Mutating a nanobody against a saposin B-type domain

The target is a saposin B-type domain-containing protein from Mesorhabditis belari.

Target sequence: MKLLVAAVATLAVVFAQTYRPVDPCQLCDYIINQALHHINRGFTEDQLQKELVSDCQSLQRAYGPDVVQNCIDGVNANIDTIYNDLKAGKHPQAVCYDLGQCSNPNDPTGTYPTHHPKFLRK

Starting nanobody, numbered sequentially rather than by an antibody scheme: QVQLVESGGGLVQTGDSLRLSCAASGRTFSIYAVGWFRQAPGKERELVAAINGNGRRTYYADFAKGRFTISRDNAKNMLYLRMSSLKPEDTAVYYCAASRSFAGFGDRARYAYWGQGTQVTVSS

Computed backbone of the complex, before any changes:
Amino acid sequence: MKLLVAAVATLAVVFAQTYRPVDPCQLCDYIINQALHHINRGFTEDQLQKELVSDCQSLQRAYGPDVVQNCIDGVNANIDTIYNDLKAGKHPQAVCYDLGQCSNPNDPTGTYPTHHPKFLRK
Amino acid sequence: QVQLVESGGGLVQTGDSLRLSCAASGRTFSIYAVGWFRQAPGKERELVAAINGNGRRTYYADFAKGRFTISRDNAKNMLYLRMSSLKPEDTAVYYCAASRSFAGFGDRARYAYWGQGTQVTVSS
Repeated sequence: MKLLVAAVATLAVVFAQTYRPVDPCQLCDYIINQALHHINRGFTEDQLQKELVSDCQSLQRAYGPDVVQNCIDGVNANIDTIYNDLKAGKHPQAVCYDLGQCSNPNDPTGTYPTHHPKFLRK
Repeated sequence: QVQLVESGGGLVQTGDSLRLSCAASGRTFSIYAVGWFRQAPGKERELVAAINGNGRRTYYADFAKGRFTISRDNAKNMLYLRMSSLKPEDTAVYYCAASRSFAGFGDRARYAYWGQGTQVTVSS
């Protein structure tokens, strides 16, 4: 079974597992807007870190496991900066500029989803 | 899980130009911030230049500003370093590296994937 599944999965991966390309700025914007939402609900930094890892994991269907792992690694490596900057009132695009992911820190039109981003829903 | 292979190193004269290339494996190259590091004998490995996943942000060490240009081609999975006005102090092994995290331009600890390196030797 595993050998047959491996052969079939290889063919299916070529055709069925075409993940969407990722823009690092859009990815960061999604995660930092989730972070702002959680902070506004009173989350501590530790609670925020756990919830953002879960938010990263929600990306797997659209973007695949490599993007999810990059997202998780980015959250874990930058959680102090994310938490402190947002608590200080920094706009999410400015946070993503500081994290090197976006090029316009003053973009007021960044995605701020109250739910899963629309480009991930379909 | 990205593999990186550098090429383009060699022996050159002071004042010459040289272009280093780095071939990356996999179709997720665009999520990685990538950079060039160098290490001279007896010295710590240091960042030369870095570029974010979509290519819109760059960082240069002070010694590289005005002389070196980093670029990437995500369609070909390539990272480049054009070095001009080379000096003997640019002699080093040059490494291509990719970051595991969002940020990491100046932070060597954030770079998790490394090539084998290519030697650049600049004679006086």

Every structure and binding outcome here is a prediction, and none has been measured.

The first mutant changes nanobody Arg57 to Thr in CDR2 and Arg100 to Tyr in CDR3, and it comes out behind the starting design in the prediction. Arg57 hydrogen bonds to the backbone of target Tyr97 and Cys102, bonds that the shorter Thr loses. Tyr100 lies against target Asp73, Gly74 and Ala77 but gives up arginine's salt bridge to Asp73. The nanobody also shifts, and either loss could be responsible.

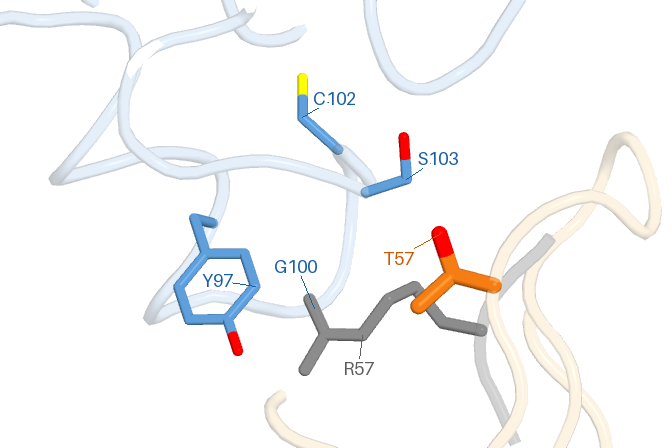
Arg57 to Thr near target Tyr97, Cys102 and Ser103, with the old side chain gray, the new one orange and target residues blue. Throughout, dashed lines are the polar contacts of just the one model drawn; the text counts only contacts that most of the models share.

Changing Ile31 to Met in CDR1 together with Arg57 to Trp is predicted to impair binding severely. Nanobody Ile31 rests against target Asp66, Val67 and Asn70, while Arg57 holds the loop around target Cys102. The mutant cannot be placed reliably on the target, so there are no new contacts to explain the result.

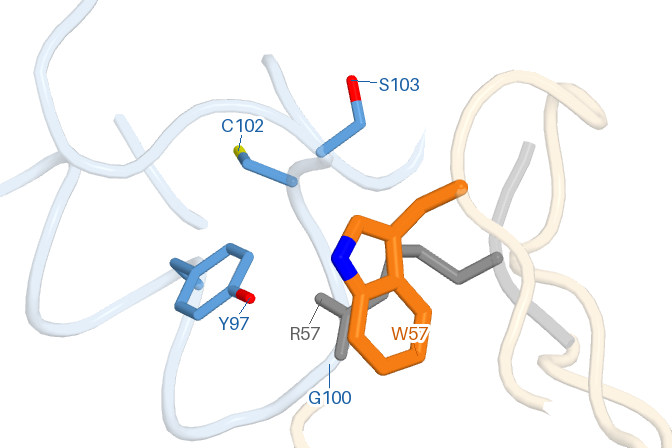
Arg57 to Trp beside target Tyr97, Gly100, Cys102 and Ser103.

Tyr32 to Asn, in CDR1, is computed to be favorable. The tyrosine has no consistent partner, whereas Asn32 hydrogen bonds to target Asn70, probably because a small amide suits this polar spot on the helix. Nanobody Ser101 and Phe102 also gain contacts with Asn70, and Phe102 reaches target Cys28, although nanobody Ile31 leaves target Asp66. This mutant becomes the best design so far.

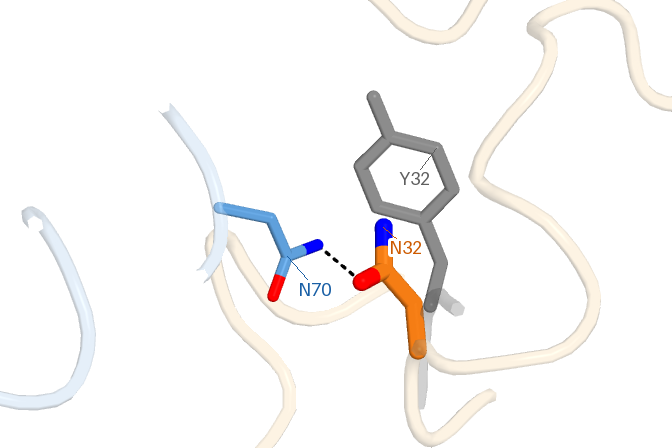
Tyr32 to Asn beside target Asn70.

With Asn32 kept, the next mutant changes Arg56 to Gly in CDR2 and Ala103 to Gly in CDR3, and it comes out ahead in the prediction. Locally, contact is lost: position 56 no longer grazes target Ser103, and Gly103 only brushes target Leu99, on which the alanine rested. However, the nanobody settles differently. Its Arg27 now hydrogen bonds to the backbone of target Arg20 and Tyr63, and its Ile31 backbone to target Gln101, while CDR2 gives up bonds to target Asp23 and Tyr97. Glycine's small size and flexibility may permit this rearrangement, though neither mutation can be credited alone. Both are carried forward.

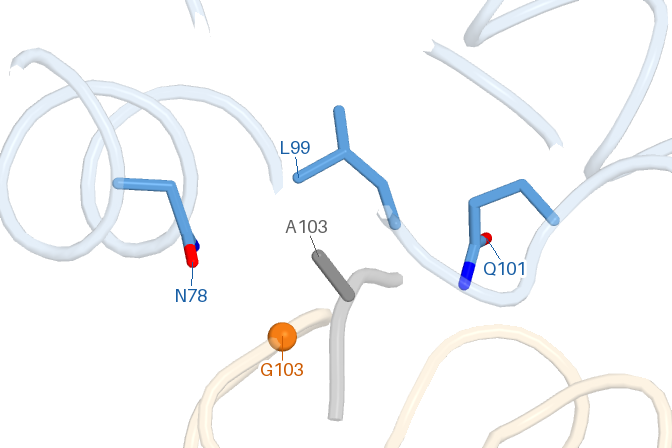
Ala103 to Gly with target Asn78, Leu99 and Gln101.

When nanobody Arg100 is changed to Leu, predicted binding is much weaker than for the best design so far. Both residues lie against target Asp73 and bond to target Asn70 through their backbone, and nanobody Arg57 even regains its bond to target Tyr97. The contacts do not explain the drop, although a positive charge may simply suit the acidic Asp73 better than a hydrocarbon does.

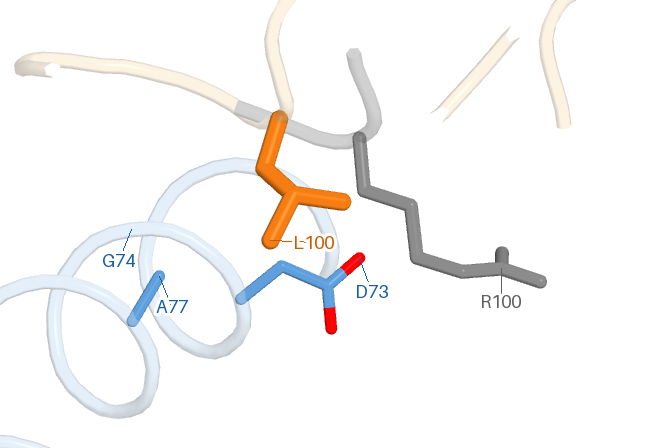
Arg100 to Leu beside target Asp73, Gly74 and Ala77.

The combination of Thr28 to Ile in CDR1 and Arg110 to Glu in CDR3 is predicted to be highly damaging. Ile28 keeps threonine's contacts with target Val67 and Asn70 and adds Asp66. Arg110 hydrogen bonds to target Asn78 and the backbone of Ala77, whereas Glu110 scarcely reaches Ala77. Replacing a long hydrogen bond donor with an acid near an already acidic surface is the likelier cause, but the mutations are not tested separately.

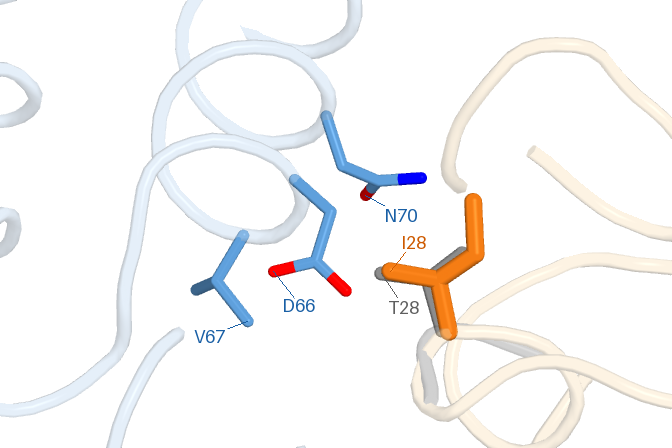
Thr28 to Ile with target Asp66, Val67 and Asn70.

Arg27 to Asn, in CDR1, is computed to be unfavorable. The arginine bonds to the backbone of target Arg20 and Tyr63, leans on Val22 and forms a salt bridge with Asp66. Asparagine retains only a contact with Asp66, presumably because it lacks both the reach and the charge. Nearby, nanobody Thr28 and Ile31 lose touch with target Asn70 and Pro24, respectively.

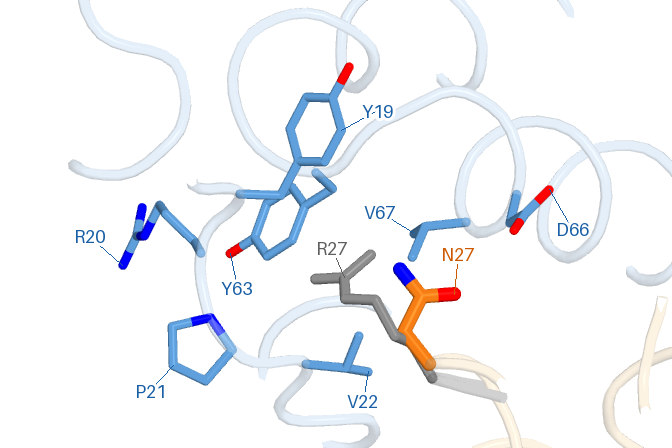
Arg27 to Asn among target Arg20, Val22, Tyr63 and Asp66.

A mutant pairing Arg27 to Lys with Asn54 to Tyr in CDR2 comes out far behind in the prediction. Nanobody Asn54 sits against target Gly100 and bonds to the backbone of Cys102. Lysine keeps arginine's charge but not its branched hydrogen bonding group, and tyrosine may be too bulky beside the target loop. These remain guesses, since the mutant has no trustworthy modelled position.

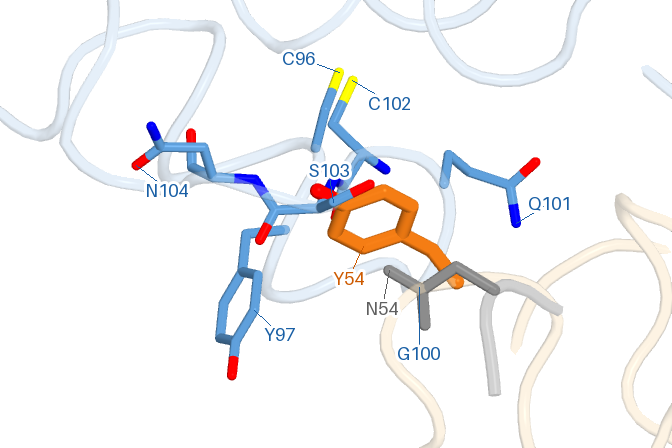
Asn54 to Tyr, laid onto the earlier design's pose, near target Tyr97, Gly100 and Cys102.

Changing nanobody Arg57 to Asn is predicted to impair binding greatly. In the best design so far, Arg57 only skims target Tyr97 and Asp98. Asn57 gains a hydrogen bond to the backbone of target Cys102, and nanobody Phe102 adds contacts with target Asn70, Cys71 and Val75. These gains leave the outcome unexplained, a reminder that added contacts need not make a better design.

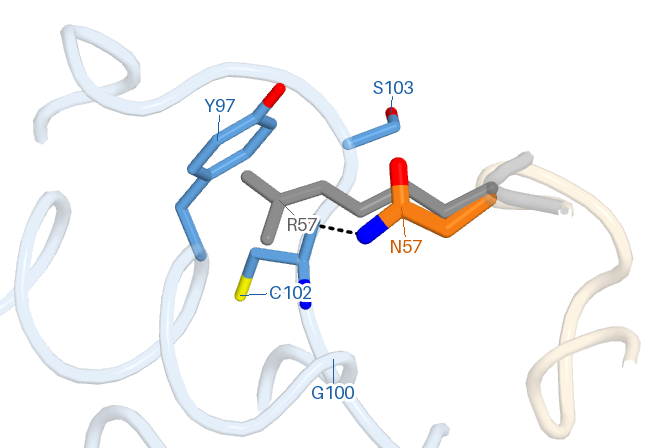
Arg57 to Asn near target Tyr97, Cys102 and Ser103, with the old nanobody laid onto the new pose.

With Arg27 to Leu and Ile31 to Glu, both in CDR1, predicted binding is far weaker. No dependable arrangement of the complex emerges, so only the old contacts offer clues. Leucine cannot reproduce arginine's side-chain hydrogen bonds or its salt bridge to target Asp66. Glutamate would bring a charge against the nonpolar target Val22 and Pro24, where the isoleucine sits. Either change could be costly.

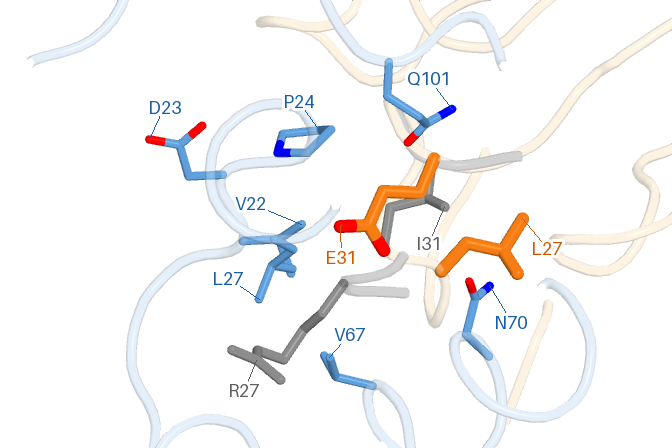
Ile31 to Glu and Arg27 to Leu, laid onto the earlier design's pose, with target Val22, Pro24, Val67 and Asn70.

Gly103 to Gln, in CDR3, is computed to be strongly unfavorable. Like glycine, glutamine makes only glancing contact around target Asn78 and Leu99, but the nanobody moves. CDR2 recovers bonds to target Asp23 and Tyr97, while nanobody Arg27 and Arg100 lose theirs to target Tyr63 and Asn70. This partly reverses the shift seen when the glycines came in, suggesting that position 103 does best without a side chain.

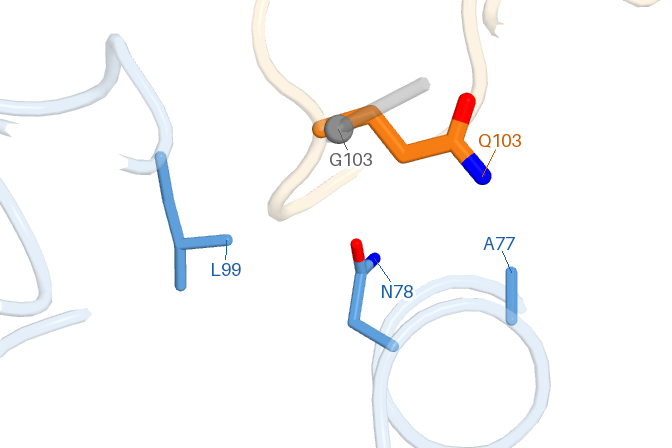
Gly103 to Gln beside target Ala77, Asn78 and Leu99.

Thr28 to His, in CDR1, is predicted to be very damaging. Threonine fits against target Val67 and Asn70, whereas histidine meets Asp66 instead. Nanobody Arg27 loses its bonds to target Arg20 and Tyr63, and nanobody Ile31 leaves target Pro24. The ring seems to unseat CDR1, at a cost that renewed CDR2 bonds to target Asp23 and Tyr97 do not repay.

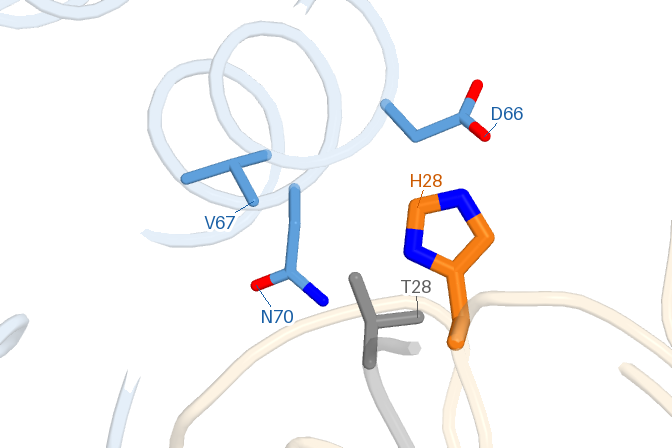
Thr28 to His with target Asp66, Val67 and Asn70.

Changing Ser101 to Leu and Gly106 to Thr, both in CDR3, is predicted to improve binding. Ser101 hydrogen bonds to target Asn70 and touches Asp73. As the nanobody repositions, Leu101 instead nestles against target Leu27, Cys71 and Gln101, and its backbone bonds to Asn78. Nanobody Arg57 regains its bonds to the backbone of target Tyr97 and Cys102, while Arg27 releases target Arg20 and Tyr63. Covering nonpolar surface with leucine is a plausible source of the gain, although position 106, with no lasting target contact before or after, could act through loop shape. Both mutations join the best design so far.

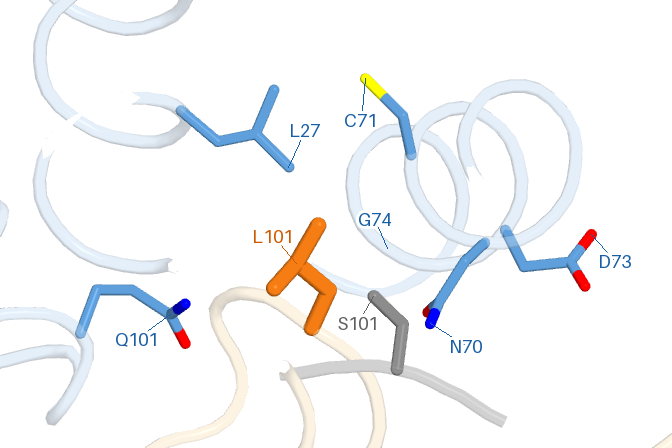
Ser101 to Leu among target Leu27, Asn70, Cys71 and Gln101.

On this background, nanobody Ile31 to Leu with Phe102 to Trp comes out far behind in the prediction. Leu31 keeps isoleucine's contacts and adds target Val67. Phe102 occupies a largely hydrophobic site that includes target Cys28, Ile31, Val75, Ile82 and Leu99. Tryptophan gains a hydrogen bond to target Asn70 but loses Val75, Ile82 and Leu99. Nanobody Leu101 also parts from target Leu27 and Cys71, and Asn32 from target Asn70. The larger ring probably fits poorly, though Leu31 may share the blame.

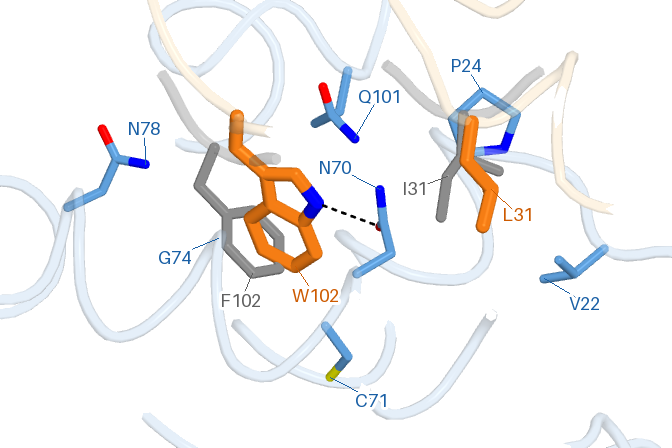
Phe102 to Trp and Ile31 to Leu with target Val22, Pro24, Asn70, Gly74 and Asn78.

Nanobody Arg57 to Tyr makes predicted binding much weaker. Arginine's hydrogen bonds to the backbone of target Tyr97 and Cys102 give way to a faint contact with Tyr97. Despite some gains elsewhere, nanobody Asn52 loses its bond to target Gly100, and Phe102 loses target Ile82. A rigid ring appears unable to replace a long, flexible donor at this loop.

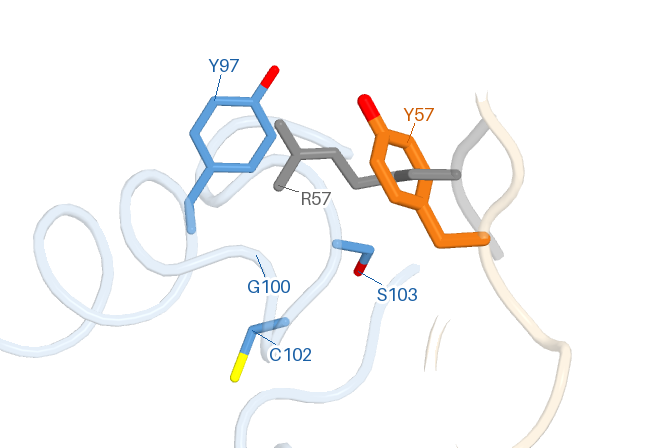
Arg57 to Tyr beside target Tyr97, Gly100, Cys102 and Ser103.

The best design overall carries Tyr32 to Asn, Arg56 to Gly, Ser101 to Leu, Ala103 to Gly and Gly106 to Thr. It comes out far ahead of the start in the prediction, with a confidently modelled interface.

Final sequence: QVQLVESGGGLVQTGDSLRLSCAASGRTFSINAVGWFRQAPGKERELVAAINGNGGRTYYADFAKGRFTISRDNAKNMLYLRMSSLKPEDTAVYYCAASRLFGGFTDRARYAYWGQGTQVTVSS

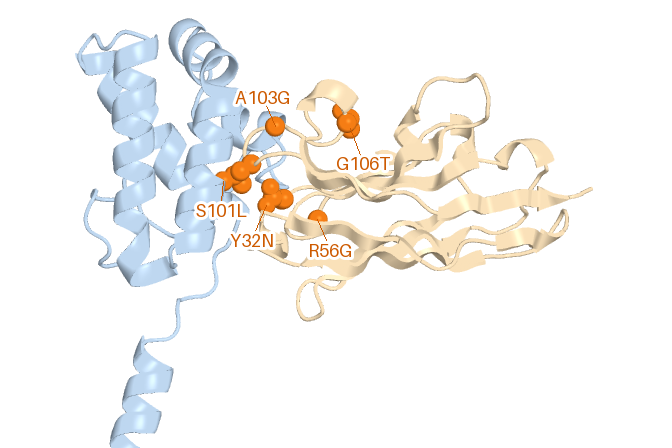
The final complex, with the target pale blue, the nanobody pale orange and the side chains that differ from the start as orange spheres.

Against this target, the predictions favor a hydrophobic center surrounded by polar contacts. Nanobody Leu101 and Phe102 supply the center, between the target's helices, while nanobody Ile31 covers target Val22 and Pro24. Small polar side chains, Thr28 and Asn32, hydrogen bond to target Asn70. Arginine is favored at nanobody position 57 for the backbone of target Tyr97 and Cys102, at 27 and 100 near the acidic helix, where Arg27 finally pairs with target Asp73, and probably at 110 for target Asn78. Glycine is preferred at nanobody position 103. The predictions argue against replacing these arginines or introducing His28 or Gln103 and, less certainly because the evidence comes from paired mutations, against an acid at nanobody position 31 or 110 or a bulkier side chain at 54 or 102.